Designing a small binder for a secreted Streptomyces protein

The site on this secreted Streptomyces protein posed a problem of mixed chemistry. Its strands presented valines, alanines, threonines and a tryptophan, with arginines scattered among them and in the adjoining loops. A binder had to cover nonpolar surface while accommodating positive charges and backbone groups that would otherwise bond to water. All structures and binding effects described here came from prediction, and none was measured.

The target sequence was: MGEGGGTRRRPVRAGAVLAAAGLLAVALPYPAGAAGDCPGHRVRTLHFATGSVRVHQHGRYLCAVTVPHGRGTGRTVTVGVQARGGRPVVATRHTARRAGPVTVYAGRRWVRVWGAVDRGSAASGWFRR

The starting binder, a 63-residue minibinder, was: MRDYVLLFDNGRVRVFEARDNRAARRKARRIARELGLDPVDLFPSTEGASHYDGDYRLVHIEA

A model of the two together, with the target as the first chain:
Amino acid sequence: MGEGGGTRRRPVRAGAVLAAAGLLAVALPYPAGAAGDCPGHRVRTLHFATGSVRVHQHGRYLCAVTVPHGRGTGRTVTVGVQARGGRPVVATRHTARRAGPVTVYAGRRWVRVWGAVDRGSAASGWFRR
Amino acid sequence: MRDYVLLFDNGRVRVFEARDNRAARRKARRIARELGLDPVDLFPSTEGASHYDGDYRLVHIEA
């Protein structure tokens, strides 16, 4: 057991964090079409006047991101996801081009997602994958 | 100050700031009353947080 405190071994989060950091995030003009940082495949999109919430599934996890429409700045963006019985994961950004990604372990449980950009918003209600 | 998210039963969502959970509950009640809507849930946001492997409790509450 003397692995030293914090034995984060190789927690996924560790490195990657940064996921990527920057990975592409900043590098450049985003490529057409894809900007989602959620892994997996898209299983649902909630559309609303000021943006959309994109929901992806990767294994037993669900991940969501809210992306505003248009090119404005100065917007408040939020995204959230929750598996029933669990606590939600919620991210809010001000003056941003998106909120998220946020991820929960869903398994086969009911889940819900929501998002908002300024005054526009949508929420899915509970649904099951 | 923290951001909070208020969900209503008609699918509407509002984001606002409050100092702590108690202040957030008071403000949520005021907003619900002003809008005439029934709230479903209120929770704090956690900026930049990503869920931790398999254990959802890690990312939410203390924020």

In the starting model, binder strand residues V5, L7, V13, V15 and F43 lay against a target surface that included T78, P88, V90, W114 and A116. Binder D41 formed a salt bridge with target R112, and a binder loop hydrogen-bonded to V90 and T92. Each variant was built on, and compared with, the working design, meaning the best one up to that point.

The complex formed with E47I and R57M was predicted to be looser than the starting one. Binder E47, in a loop, had formed a salt bridge with target R93, while helical R57 only grazed target R87. Isoleucine cannot pair with a charge, which may have mattered, but the variant could not be placed reliably and the swaps were not separated.

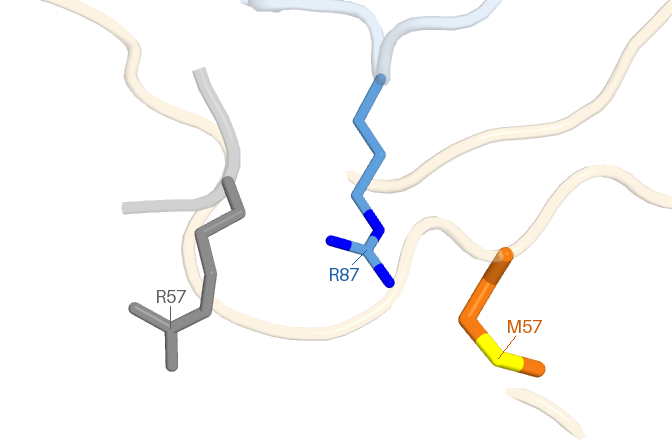
R57M is shown near target R87 on the earlier design's pose, with the old side chain gray, the new one orange and target residues blue. Throughout, dashed lines are the polar contacts of just the one model drawn; the discussion ignores those that don't recur across predictions.

With V5L, S45G, T46V and E47D, the binder was expected to bind far less tightly. Its V5 had rested on target V90, and loop residues S45, T46 and E47 had made polar contacts with T92, V90 and R93. The swaps removed hydroxyl groups and shortened the acid, plausibly weakening the loop's hold, although no dependable pose emerged to show this.

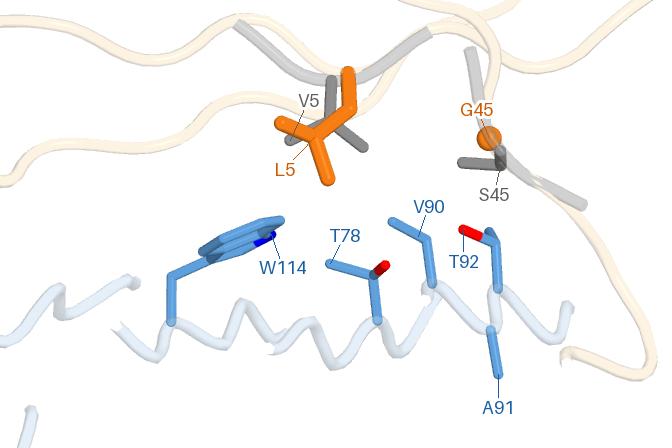
V5L and S45G are shown with target T78, V90, T92 and W114.

With H51L alone, the modelled association seemed to deteriorate. This binder loop histidine had only brushed target V89 and T103, and so slight a contact did not explain why the leucine variant lacked a convincing pose.

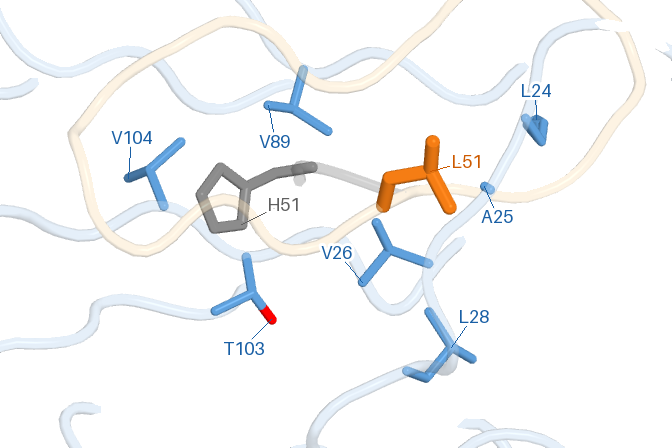
H51L is shown with target L28, V89, T103 and V104.

The complex bearing V5I and R57Q was likely much looser, according to the prediction. Isoleucine added bulk where the binder's first strand met target V90, and glutamine removed a charge near R87. Crowding was a possible cause, but with the pose uncertain neither swap could be singled out.

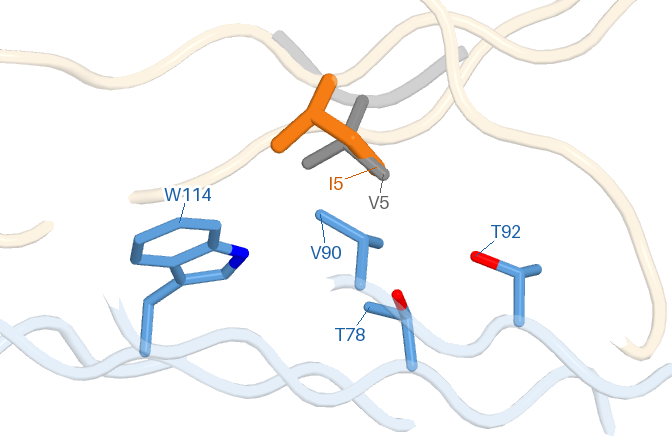
V5I is shown with target T78, V90, T92 and W114.

With F43L, the binder was expected to bind more tightly, and this became the working design. The pose shifted, yet leucine in the binder's third strand met the same target residues as phenylalanine had: P88, V90 and W114. The smaller, more flexible side chain probably fitted this nonpolar patch more comfortably.

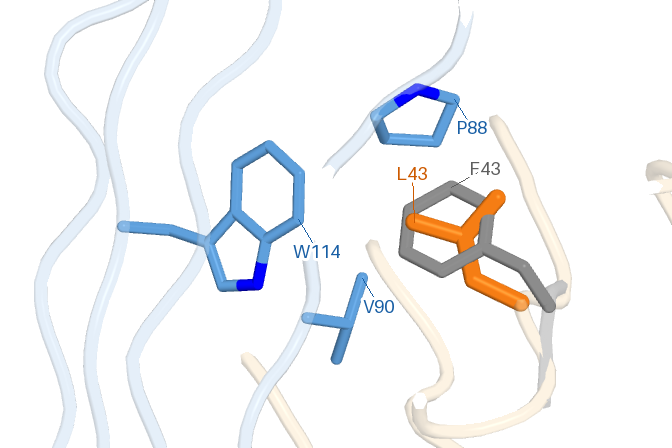
F43L is shown with target P88, V90 and W114, the old binder laid onto the new pose.

With P39A and Y52F, the predicted association deteriorated sharply. Binder position 39 had no lasting target contact before or after. Loop residue Y52 had lain against target Y61, a contact that phenylalanine lost as the pose moved. Either the missing hydroxyl or the loss of proline's rigidity could have contributed.

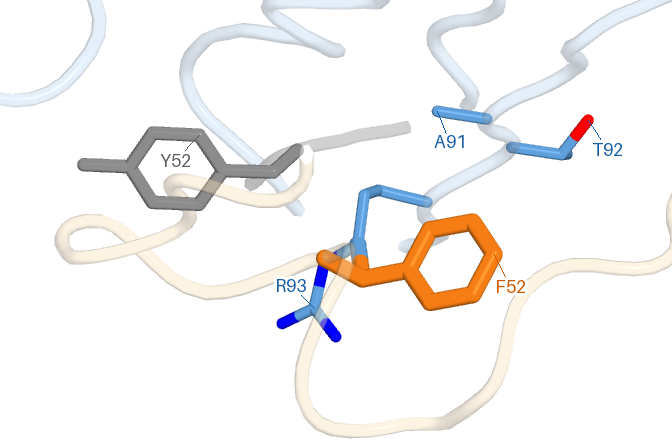
Y52F is shown with target A91, T92 and R93, the old binder laid onto the new pose.

The modelled complex with L7E was likely far looser. Leucine in the binder's first strand had covered target W114, and the variant had no reliable pose. Burying a carboxylate against an indole ring is costly, and the nearby target R112 apparently did not compensate.

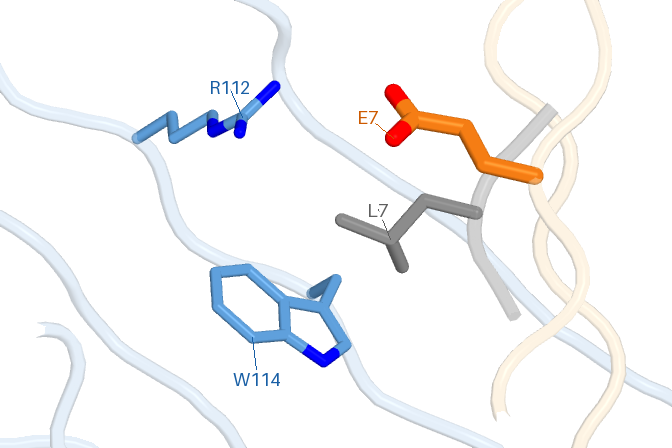
L7E is shown with target R112 and W114.

With V13R and S45P, the binder was expected to bind much less tightly. Its second-strand V13 had nestled against target W114, A116 and S121, with a backbone hydrogen bond to S121, while S45 had bonded to T92. No trustworthy pose was found. A long charged side chain may have suited the compact site poorly, and proline had no hydroxyl to offer T92.

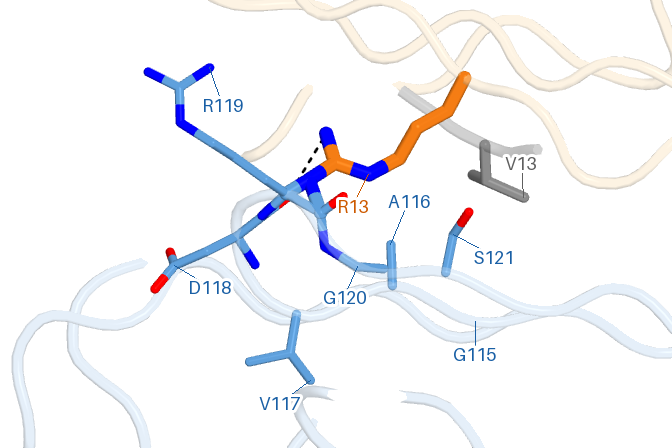
V13R is shown with target A116, R119 and S121.

With G48L, H51F, D55M and Y56W, the computed association seemed to worsen. Binder Y56 had rested on target P88, and H51 and D55 had lightly touched T103 and R87. In the shifted pose none of the new hydrophobic side chains held a steady contact. Binder E47 gained packing on target A91, but that was evidently insufficient.

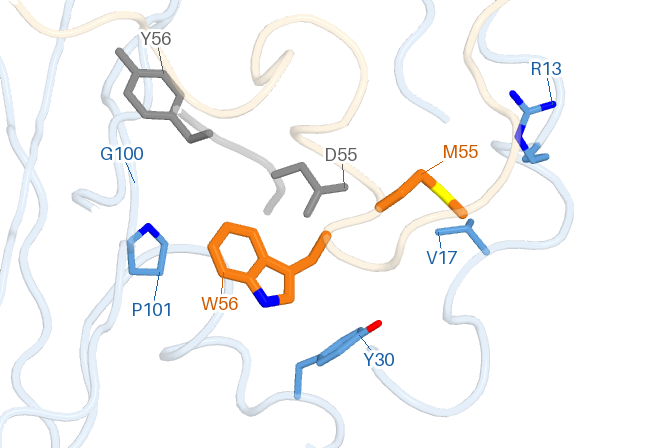
Y56W and D55M are shown with target V17, Y30 and P101, the old binder laid onto the new pose.

The complex with D55I was predicted to be looser. This loop position exchanged a marginal contact with target R87 for an equally marginal one with V89. As the binder moved, its V5 and T46 both lost their hold on target V90, including the backbone hydrogen bonding of T46. Those distant losses may have mattered more than the local exchange.

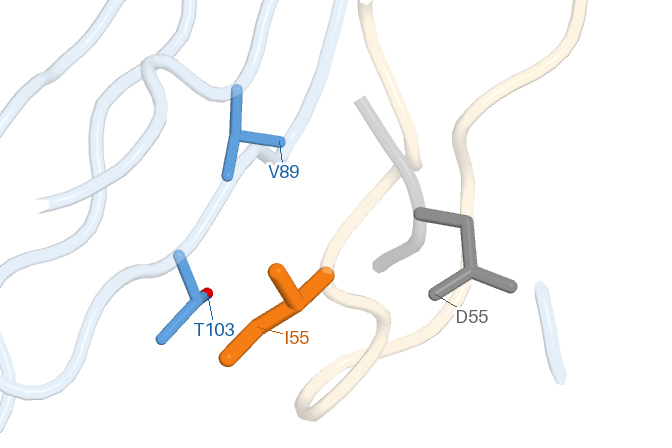
D55I is shown with target V89 and T103, the old binder laid onto the new pose.

With Y56W and R57E, the binder was expected to bind about as tightly, and the working design was retained. These helix positions gave up packing on target P88 and a faint contact with R87, and binder V5 left V90 as the pose shifted. The contacts did not reveal what offset these losses.

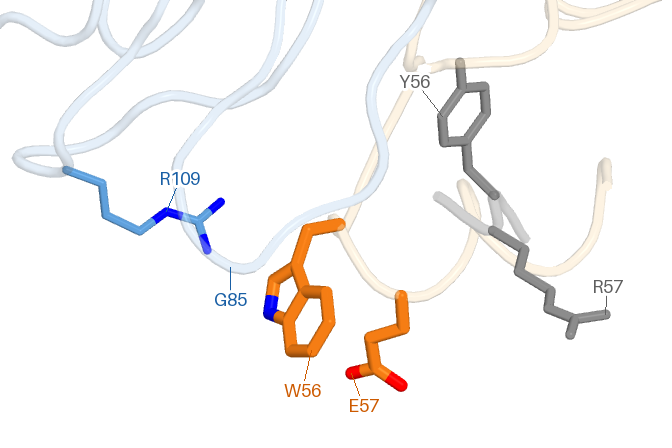
Y56W and R57E are shown with target G85 and R109, the old binder laid onto the new pose.

With V40T and H51E, the modelled association seemed to improve, and both swaps were carried forward. Binder strand position 40 lost its slight contact with target R112. Position 51, which had barely reached T103, now packed against V104, made a backbone hydrogen bond with R87 and bonded to the backbone of Y105. A hydrogen-bond acceptor plausibly served this loop better than the leucine or phenylalanine tried earlier, although the pose moved and the contribution of V40T was not isolated.

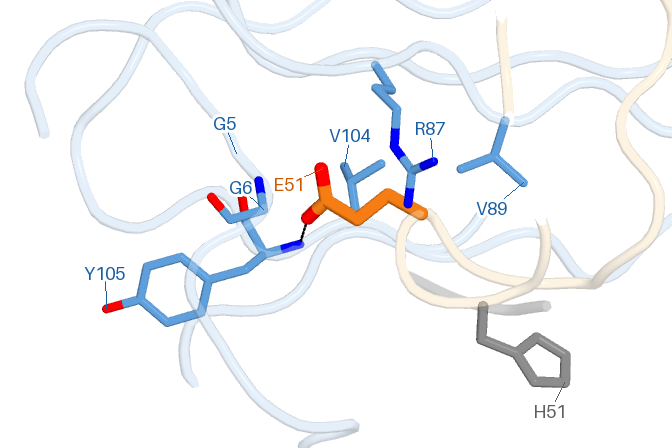
H51E is shown with target R87, V89, V104 and Y105, the old binder laid onto the new pose.

The complex with T46S was likely looser in the prediction. Threonine had tied the binder loop to the backbone of target V90, whereas serine merely grazed T92 in a shifted pose. Since serine kept the hydroxyl, threonine's methyl branch probably helped hold the loop in a shape suited to those hydrogen bonds.

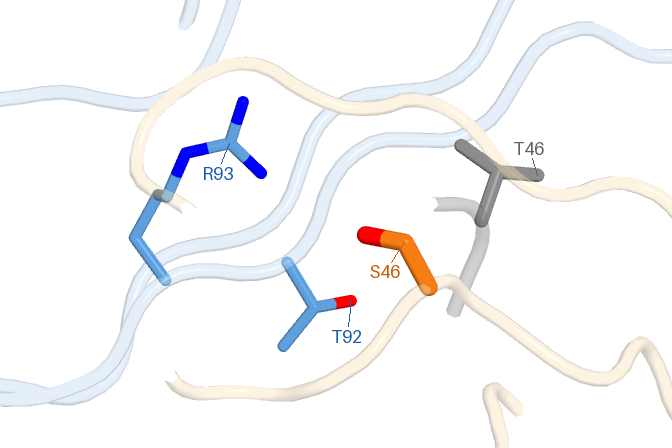
T46S is shown with target T92 and R93, the old binder laid onto the new pose.

With Y56W alone, the binder was expected to bind far less tightly. The tyrosine had by then lain against target R87 and P88, and the larger ring yielded no credible pose. Because the same swap had been tolerated alongside R57E in an earlier background, its cost appeared to depend on its surroundings.

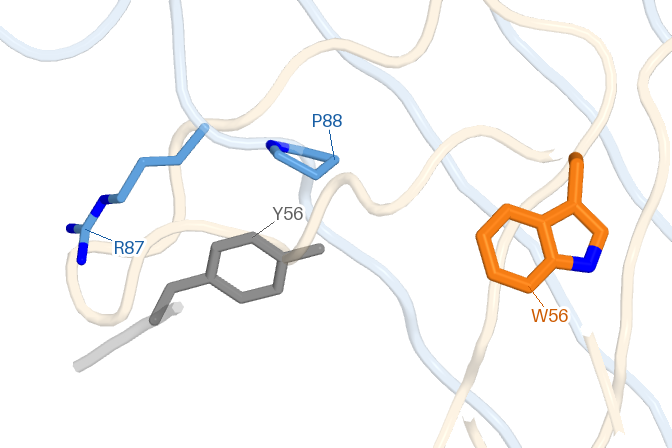
Y56W is shown with target R87 and P88 on the earlier design's pose.

With V5T, E17R, S50I and R57E, the predicted association improved, giving a new working design. Binder R17 and I50 packed on target H94 and T103, which their predecessors had only skimmed. T5 traded packing on V90 for light contacts with T78, V90, T92 and W114, and position 57 stayed clear of the target. In the shifted pose, binder V15 left T76 and Y56 left R87 and P88. The new packing may have outweighed these losses, but no single swap could be credited.

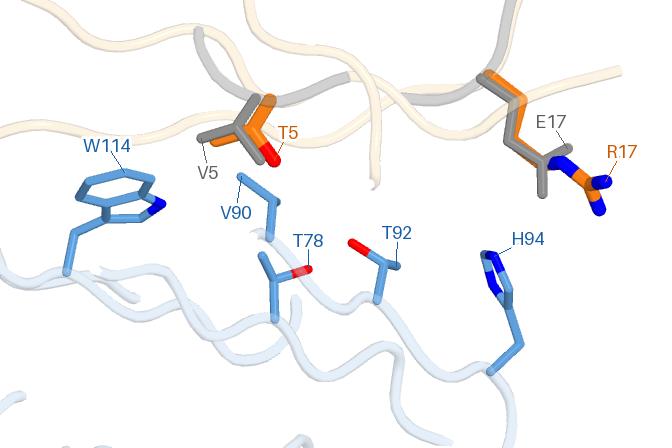
V5T and E17R are shown with target T78, V90, T92, H94 and W114, the old binder laid onto the new pose.

The complex with L43E was predicted to be much looser. The binder adopted a different pose, and glutamate kept none of leucine's contacts with target P88, V90 and W114. That patch had accepted phenylalanine and favored leucine, so it probably could not accommodate a buried charge.

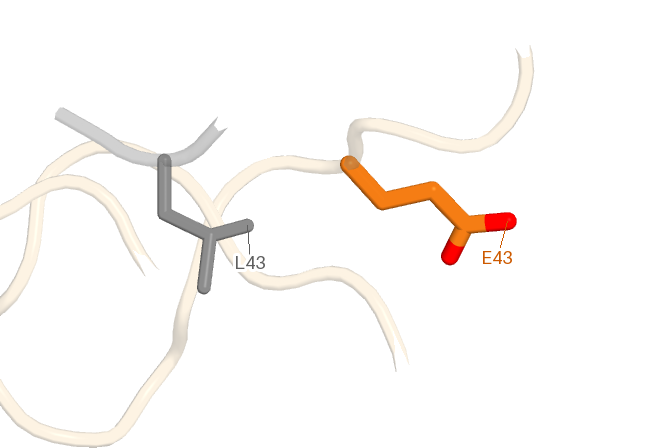
L43E is shown with the old binder laid onto the new pose and no target residue close enough to be drawn.

With P44L, the binder was expected to bind far less tightly. Proline in its third strand had scarcely touched target V90, and leucine made no stable contact. However, the pose shifted, binder T46 lost its hydrogen bonds to V90, and I50 left T103. The proline's role was probably to orient the following loop.

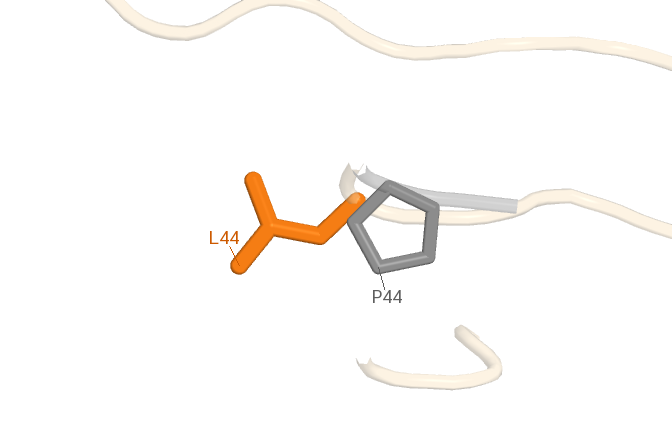
P44L is shown with no target residue close enough to be drawn.

The best design overall carried V5T, E17R, V40T, F43L, S50I, H51E and R57E. It was predicted to bind far better than the start, with a confidently modelled interface.

Its sequence was: MRDYTLLFDNGRVRVFRARDNRAARRKARRIARELGLDPTDLLPSTEGAIEYDGDYELVHIEA

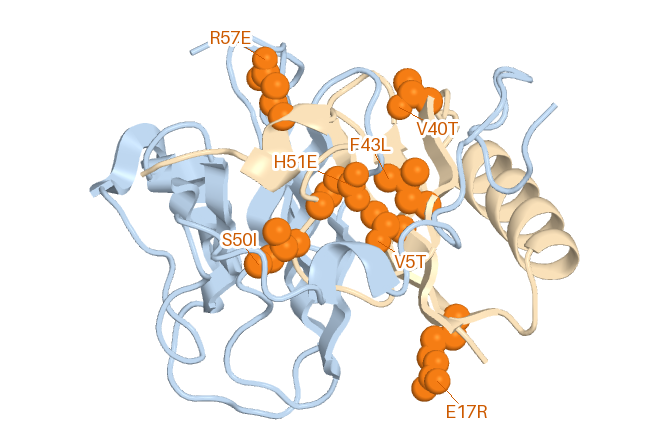
The whole final complex is shown with the target pale blue, the binder pale orange and side chains that differ from the start as orange spheres.

The predictions favored a nonpolar center with polar contacts around it. Binder L7, V13 and L43 supplied aliphatic cover for target W114 and the neighboring P88, V90 and A116, with V15 on T78. In the loop, P44 appeared to supply rigidity, T46 bonded to the backbone of V90, and S45 bonded to T92. Further along, I50 packed on T103, A49 paired with the T103 backbone, and E51 paired with the backbone of both T103 and Y105. At the margins, binder D41 and D53 formed salt bridges with target R112 and R109, while D3 and R17 flanked H94. The predictions argued against charges at binder positions 7 and 43, and probably 13, against replacing P44 or T46, and against adding hydrophobic residues at 51 or 55, where they found little to cover.